# Side-chain choices in a minibinder against a RelE/ParE family toxin

The starting design was a 70-residue minibinder that sat with its second and third helices against a type II toxin-antitoxin system RelE/ParE family toxin.

Target sequence: MTYKVILSTEVSQAIDSIHGYITTVLLSPQSAKNTVARILDGLKSLETFPEAGFDADEKIGLKINSKYPTRGKIIGQYILLYFIDQAQKTVFLSHLFHTKSDYVTLLQSKNNKNSKSSF

Starting binder: MTKFEAGRELAKEFAKKDGKEELIDELYKVVDFYIEPYKKMGASDEEGTEEEIRNVARLFYLQFKLSRKN

Predicted structure:
Amino acid sequence: MTYKVILSTEVSQAIDSIHGYITTVLLSPQSAKNTVARILDGLKSLETFPEAGFDADEKIGLKINSKYPTRGKIIGQYILLYFIDQAQKTVFLSHLFHTKSDYVTLLQSKNNKNSKSSF
Amino acid sequence: MTKFEAGRELAKEFAKKDGKEELIDELYKVVDFYIEPYKKMGASDEEGTEEEIRNVARLFYLQFKLSRKN
Repeated sequence: MTYKVILSTEVSQAIDSIHGYITTVLLSPQSAKNTVARILDGLKSLETFPEAGFDADEKIGLKINSKYPTRGKIIGQYILLYFIDQAQKTVFLSHLFHTKSDYVTLLQSKNNKNSKSSF
Repeated sequence: MTKFEAGRELAKEFAKKDGKEELIDELYKVVDFYIEPYKKMGASDEEGTEEEIRNVARLFYLQFKLSRKN
């Protein structure tokens, strides 16, 4: 294993919400477990192939993090946004969205709030 | 008790609910390995509310599941 993959509270909460929705709304607890397992497998692959993803900055049209380029990876019906720190051999997980959600708009709203008080 | 200490203890309940009670010792080792990385990323480790402790426990259990081969 080459890289350390670090969950964020944002991604952890996203995974929990996905599990909860499938379990309680779709009433499918086994599907919830299977879906979470597939997500975790996709995250774990970044330990070996952190640069296999695509350039998400171009797709979303804004910078989420001023220090790192934003990488994207599709995992089933979800898109993972993450950063690579080559010096520390570490992958930082930033967001996990359903591919059909309006995540670009959500990120623009969050970005405006984060930069509002600084500018 | 800090929220990381309390979250570490509470994480065992997530393992029990997931049917992984026999892995609790491994869970603790993985959590202990990741606490310093989390603090270096800027996470504070003060006393936490019940909700914050639960969120930390969930994060710790998911980090453990990610660290396993499957």

All structures and binding effects here were computed, and confirming them would take experiments.

Binder helix 2 lay over the target strand carrying K4 and I6. Helix 3 ran from the target helix bearing S12, I15 and D16, past strand residues V5 and L7, to a second helical patch around L40 and K44. Each step was made on the best design so far, called the working design, and compared with it.

## Helix 3 and the target strand

Step 1 changed L to I at position 59, where leucine had rested on target L7, S8 and S12. In summary, predicted binding went downward. Isoleucine touched target S8, T9 and F119 instead, and binder L66 also lost target L7. Branching close to the backbone probably suited this spot less well.

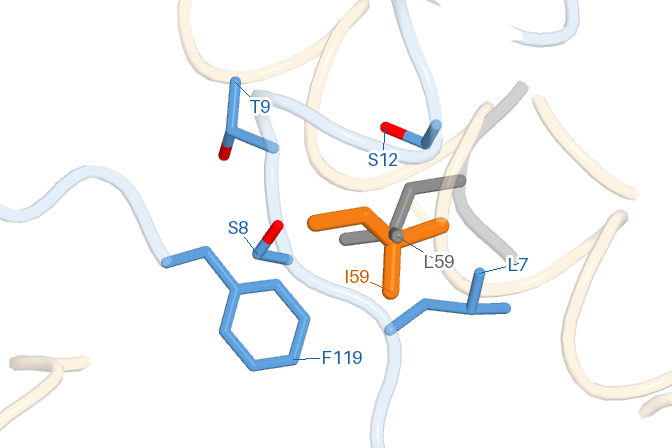
L to I at position 59, with the old side chain gray, the new one orange, and target L7, S8, T9, S12 and F119 blue. Throughout, dashed lines are the polar contacts of just the one model drawn; the text follows the consensus of the predictions, so the two can differ.

Let's talk about step 2, Q to R at position 63. Glutamine had hydrogen-bonded to the backbone of target V5 and L7. The mutation badly hurt predicted binding, leaving no reliable pose. An amide can both donate and accept hydrogen bonds along a strand edge, which the longer, donor-only arginine presumably could not mimic.

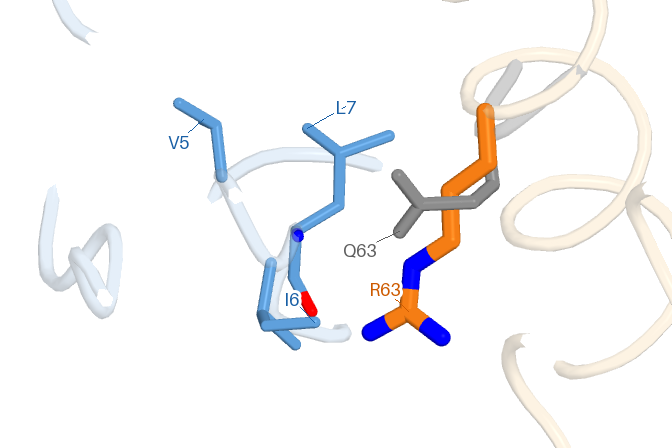
Q to R at position 63, overlaid on the earlier pose beside target V5, I6 and L7.

Step 3 tried L to F at position 59, again replacing the leucine on target L7, S8 and S12. The short version: predicted binding was far worse. The binder could not be placed with confidence, perhaps because the ring needed too much room.

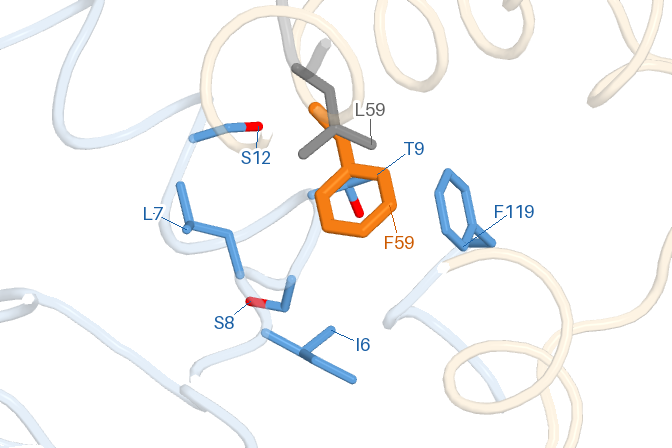
L to F at position 59, near target L7, S8, S12 and F119.

Step 4 combined Y to W at position 34 with Q to W at position 63. Tyrosine had covered target K4 and I6, while glutamine held the strand backbone. The computed verdict was severe impairment, with no dependable pose. Losing the amide could have been enough, though position 34 may have contributed.

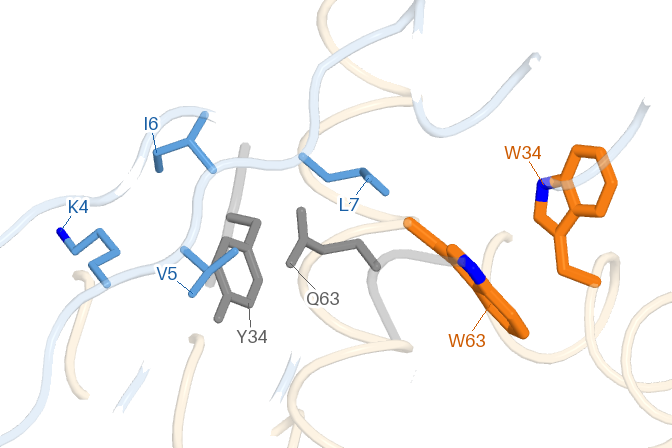
Y to W at position 34 and Q to W at position 63, with target K4, V5, I6 and L7.

Step 5 changed L to M at position 62, which had leaned on target S12 and I15. Predicted binding moved in no clear direction, so leucine stayed. Methionine kept both contacts and also reached target L7, suggesting that another flexible hydrophobic side chain could do the same job.

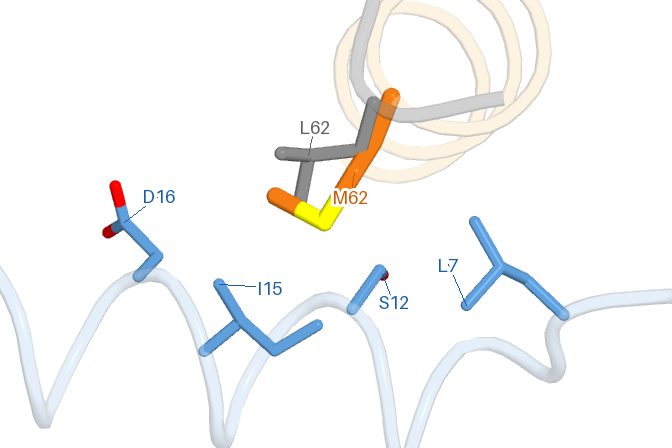
L to M at position 62, with target L7, S12, I15 and D16.

## The polar rim and the patch around target L40

Step 6 paired F to E at position 33 with N to K at position 55. Phenylalanine had lain against target K4, and asparagine had only grazed target Q13. The pair greatly helped predicted binding and entered the working design. Binder E33 formed a salt bridge with target K4, while binder K55 settled against target Q13. Charge pairing and longer reach were both plausible reasons, but neither mutation was tested alone.

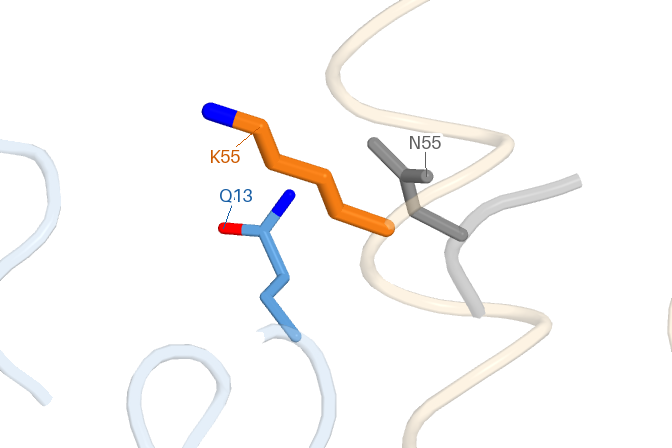
N to K at position 55, beside target Q13.

Step 7 made K to N at position 40 and L to Q at position 66. The lysine had skimmed target Q88, whereas the leucine had nestled among target V5, L7, L40, L43 and K44. In short, expected binding was far worse. No trustworthy pose emerged, and a polar amide in that largely hydrophobic patch seemed the likelier cause.

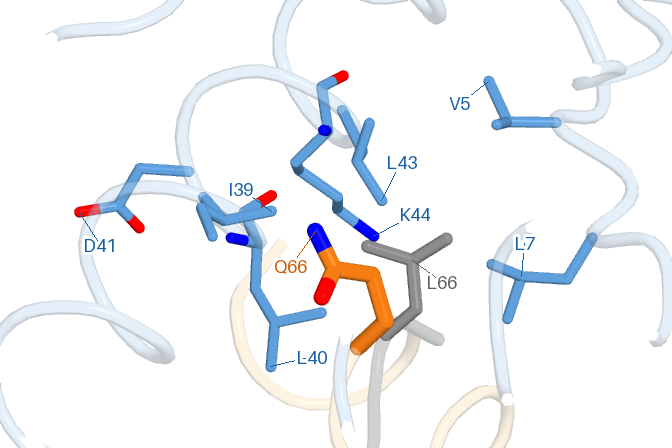
L to Q at position 66, overlaid on the earlier pose among target V5, L7, L40, L43 and K44.

Step 8 changed K to A at position 69, in the binder's tail. Lysine had touched target L40 and K44 and formed a salt bridge with D41. With alanine introduced, the predicted verdict was improvement, and the mutation was kept. Alanine still met target L40 and K44, binder K65 regained target L40, and binder N70 gained a backbone hydrogen bond to target D41. A better-seated tail may have outweighed the lost salt bridge.

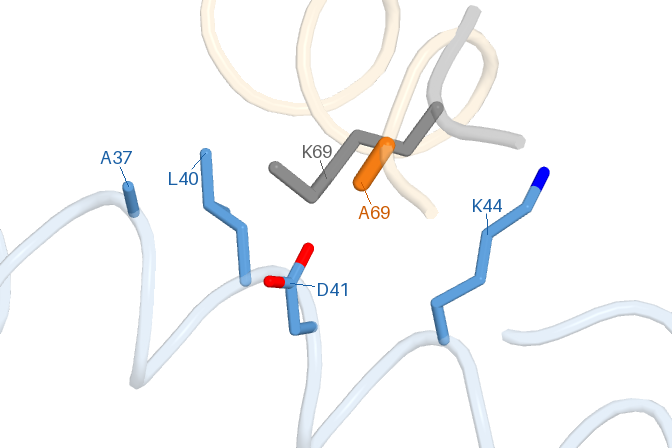
K to A at position 69, with target A37, L40, D41 and K44.

## The hydrophobic face of helix 3

Step 9 combined A to I at position 43 with L to P at position 62. Alanine had touched target F119, and leucine target S12 and I15. The direction for predicted binding was steeply downward, with no credible pose. Proline lacks the backbone NH that a helix relies on, so it probably distorted helix 3.

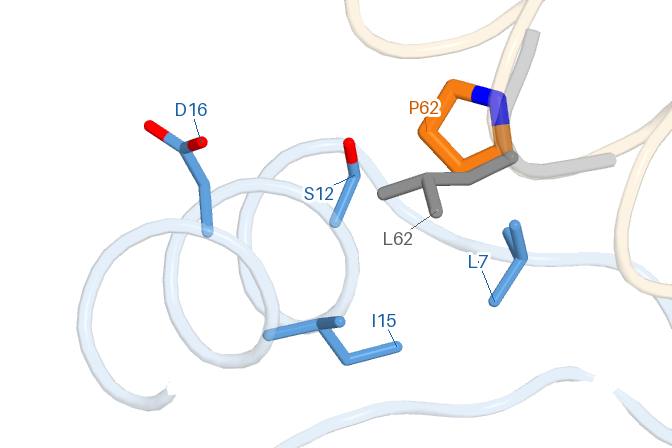
L to P at position 62, near target L7, S12, I15 and D16.

Consider step 10, L to E at position 66, replacing only the leucine among target V5, L7, L40, L43 and K44. It hurt modelled binding severely, and the binder found no convincing placement. Burying a carboxylate there was probably too costly, even with target K44 nearby.

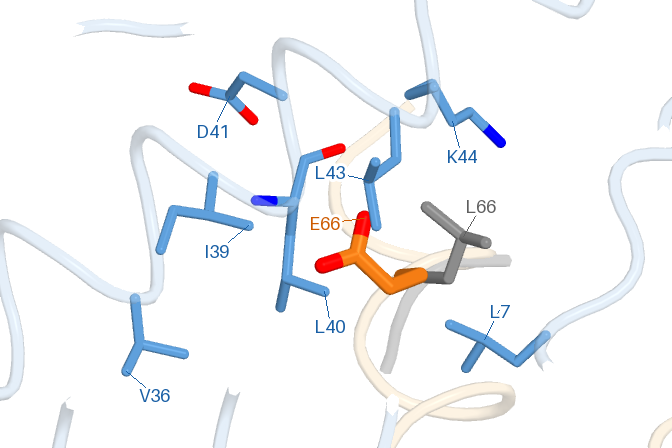
L to E at position 66, overlaid on the earlier pose near target L7, L40, L43 and K44.

Step 11 joined A to I at position 43 with L to K at position 59. Both old residues had touched target F119, and the leucine also met L7, S8, T9 and S12. Briefly, predicted binding was much worse. Isoleucine kept its contact, while lysine hydrogen-bonded to target T9 and the F119 backbone but lost S12. Those bonds may not have repaid the cost of stripping water from a charge.

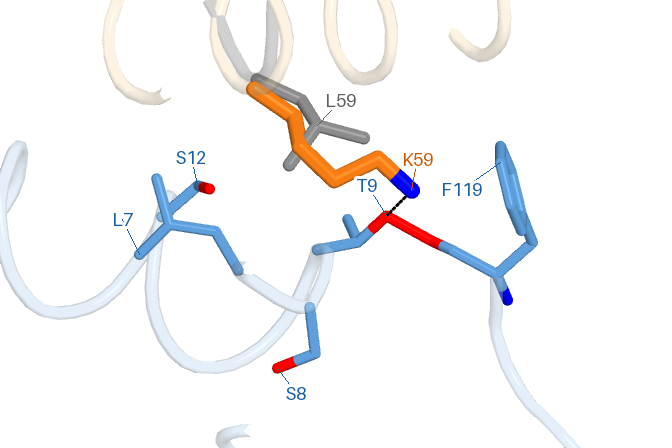
L to K at position 59, with target L7, S8, T9, S12 and F119.

## Around target S12 and D16

Step 12 made E to L at position 33 and R to Y at position 58. The old residues had formed salt bridges with target K4 and D16, respectively. The computed verdict was impairment. Leucine made no lasting target contact, and tyrosine lay against target S12 and D16. That packing apparently could not replace the charge pairs.

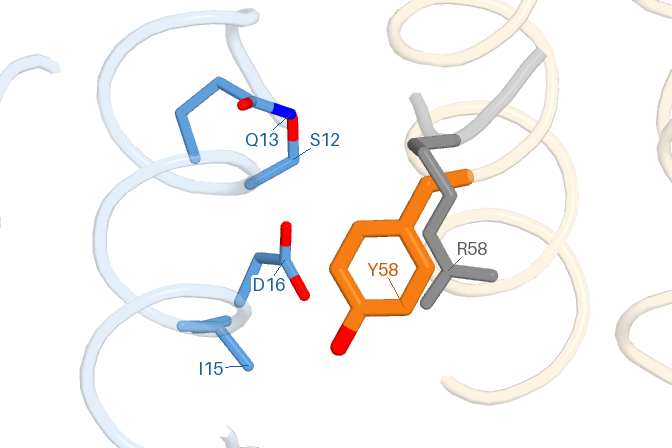
R to Y at position 58, with target S12, Q13, I15 and D16.

Step 13 changed R to H at position 58, altering only the partner of target D16. In summary, predicted binding fell sharply. Histidine hardly reached target S12 and D16, and was probably too short and too weakly charged to sustain the salt bridge. The contacts did not explain why this cost more than the preceding double mutation.

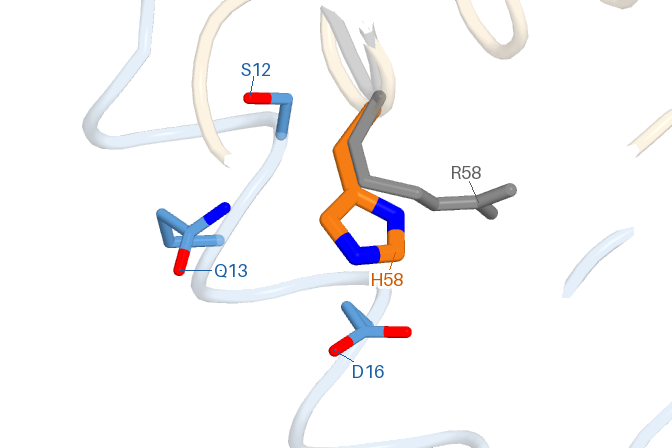
R to H at position 58, with target S12, Q13 and D16.

Take step 14, L to S at position 59, where leucine had spanned target L7, S8, T9, S12 and F119. It hurt predicted binding greatly. Serine touched target T9 and hydrogen-bonded to S12 but gave up the rest, suggesting that the site needed nonpolar bulk.

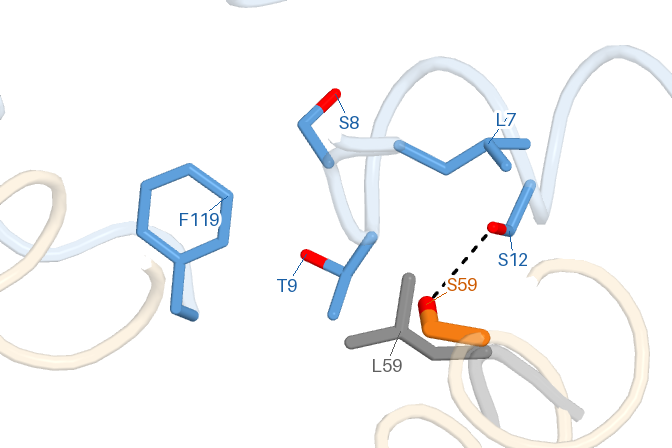
L to S at position 59, with target L7, S8, T9, S12 and F119.

## The binder's tail and helix 2

Step 15 changed N to S at position 70, which had made a backbone hydrogen bond to target D41. The short version: expected binding was worse. Serine only brushed that aspartate. Since the lost bond involved backbone, the side chain may have acted indirectly, by positioning the tail.

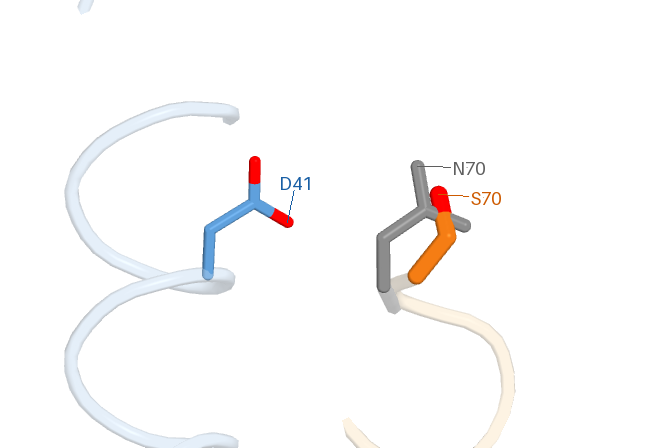
N to S at position 70, beside target D41.

Step 16 paired Y to A at position 34 with A to V at position 43. Tyrosine had covered target K4 and I6, and alanine had touched target F119. The predicted verdict was improvement, and both mutations joined the working design. The new alanine only grazed target I6, and the valine target T9. Binder E33 traded its salt bridge with target K4 for a backbone hydrogen bond. Removing the ring may have let helix 2 reseat, but the contacts offered no clear explanation, and neither mutation was isolated.

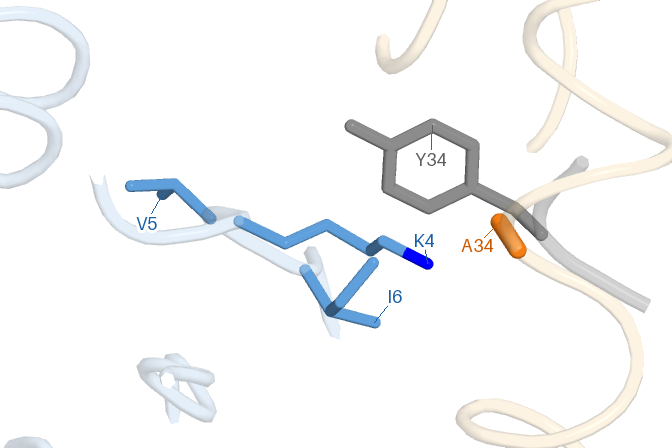
Y to A at position 34, with target K4, V5 and I6.

Step 17 changed P to Q at position 37, which had rested on target I6. Predicted binding stayed about level, so proline remained. Glutamine kept that contact, while binder Y38 gained contacts and binder M41 lost some, shifts that may have cancelled out.

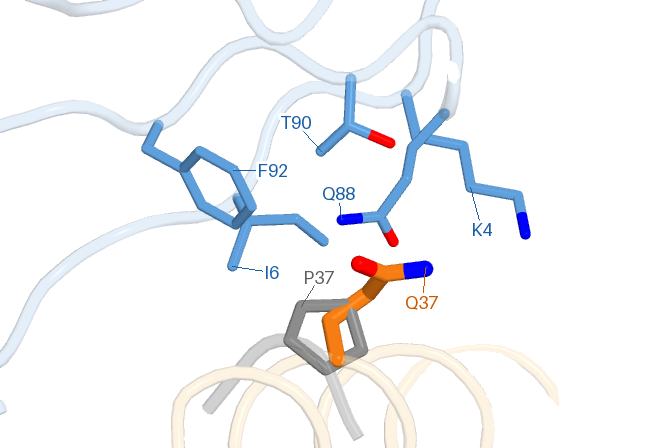
P to Q at position 37, with target K4, I6, Q88, T90 and F92.

## Both ends of the helix 3 contact

Now for step 18, A to Q at position 34 with L to P at position 66. Alanine had scarcely met target I6, while leucine had sat against target V5, L40, L43 and K44. The pair badly hurt computed binding and gave no reliable pose. Proline was the likelier cause, since it would both remove packing and strain the helix.

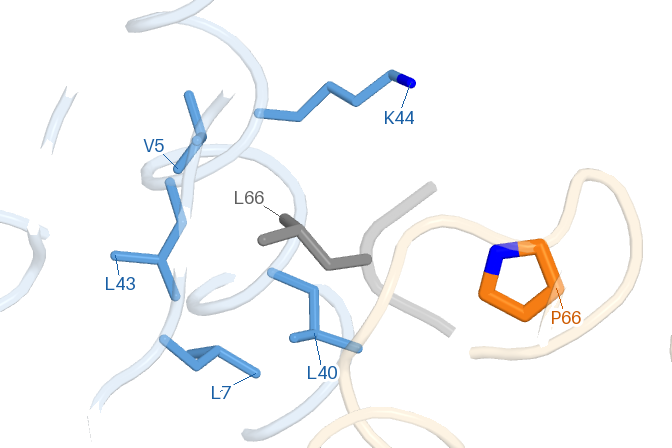
L to P at position 66, overlaid on the earlier pose among target V5, L7, L40, L43 and K44.

Step 19 combined R to L at position 58 with A to D at position 69. Arginine had paired with target D16, and alanine had touched target L40 and K44. In short, predicted binding was far worse. Leucine met target D16 without a salt bridge, and aspartate barely reached target K44. The lost charge pair probably mattered, and repulsion from target D41 may have added to it.

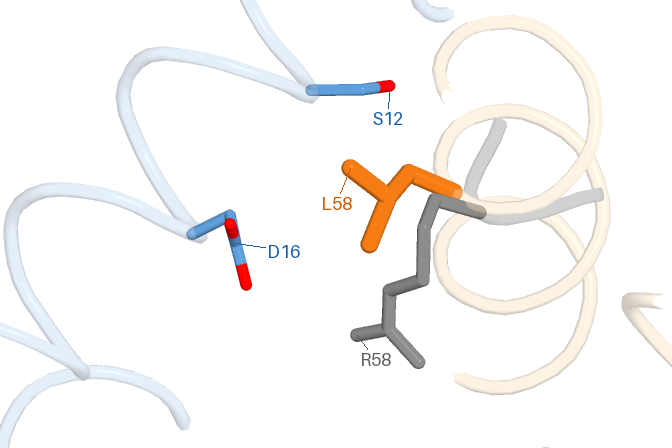
R to L at position 58, with target S12 and D16.

## The whole interface

The best design was the one from step 16, with predicted binding far better than the start and a confidently modelled interface. It carried F to E at position 33, Y to A at 34, A to V at 43, N to K at 55 and K to A at 69.

Final binder: MTKFEAGRELAKEFAKKDGKEELIDELYKVVDEAIEPYKKMGVSDEEGTEEEIRKVARLFYLQFKLSRAN

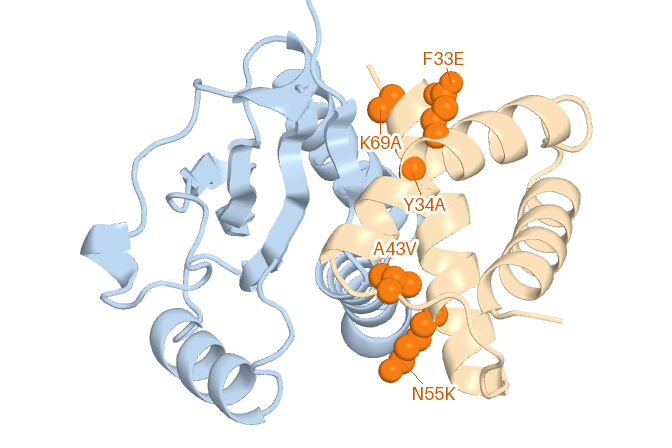
The whole final complex, with the target pale blue, the binder pale orange and side chains that differ from the start as orange spheres.

The predictions favored an interface carried by binder helix 3: arginine at 58 to pair with target D16, glutamine at 63 to hydrogen-bond to the target strand, and leucines at 59 and 66 for close packing. Position 62 accepted leucine or methionine. Around that core, they favored binder E33 together with K55, A34 together with V43, a small alanine at 69 and asparagine over serine at 70.

They argued against proline in helix 3, polar or charged residues at 59 and 66, isoleucine or phenylalanine at 59, and giving up either the charge at 58 or the amide at 63.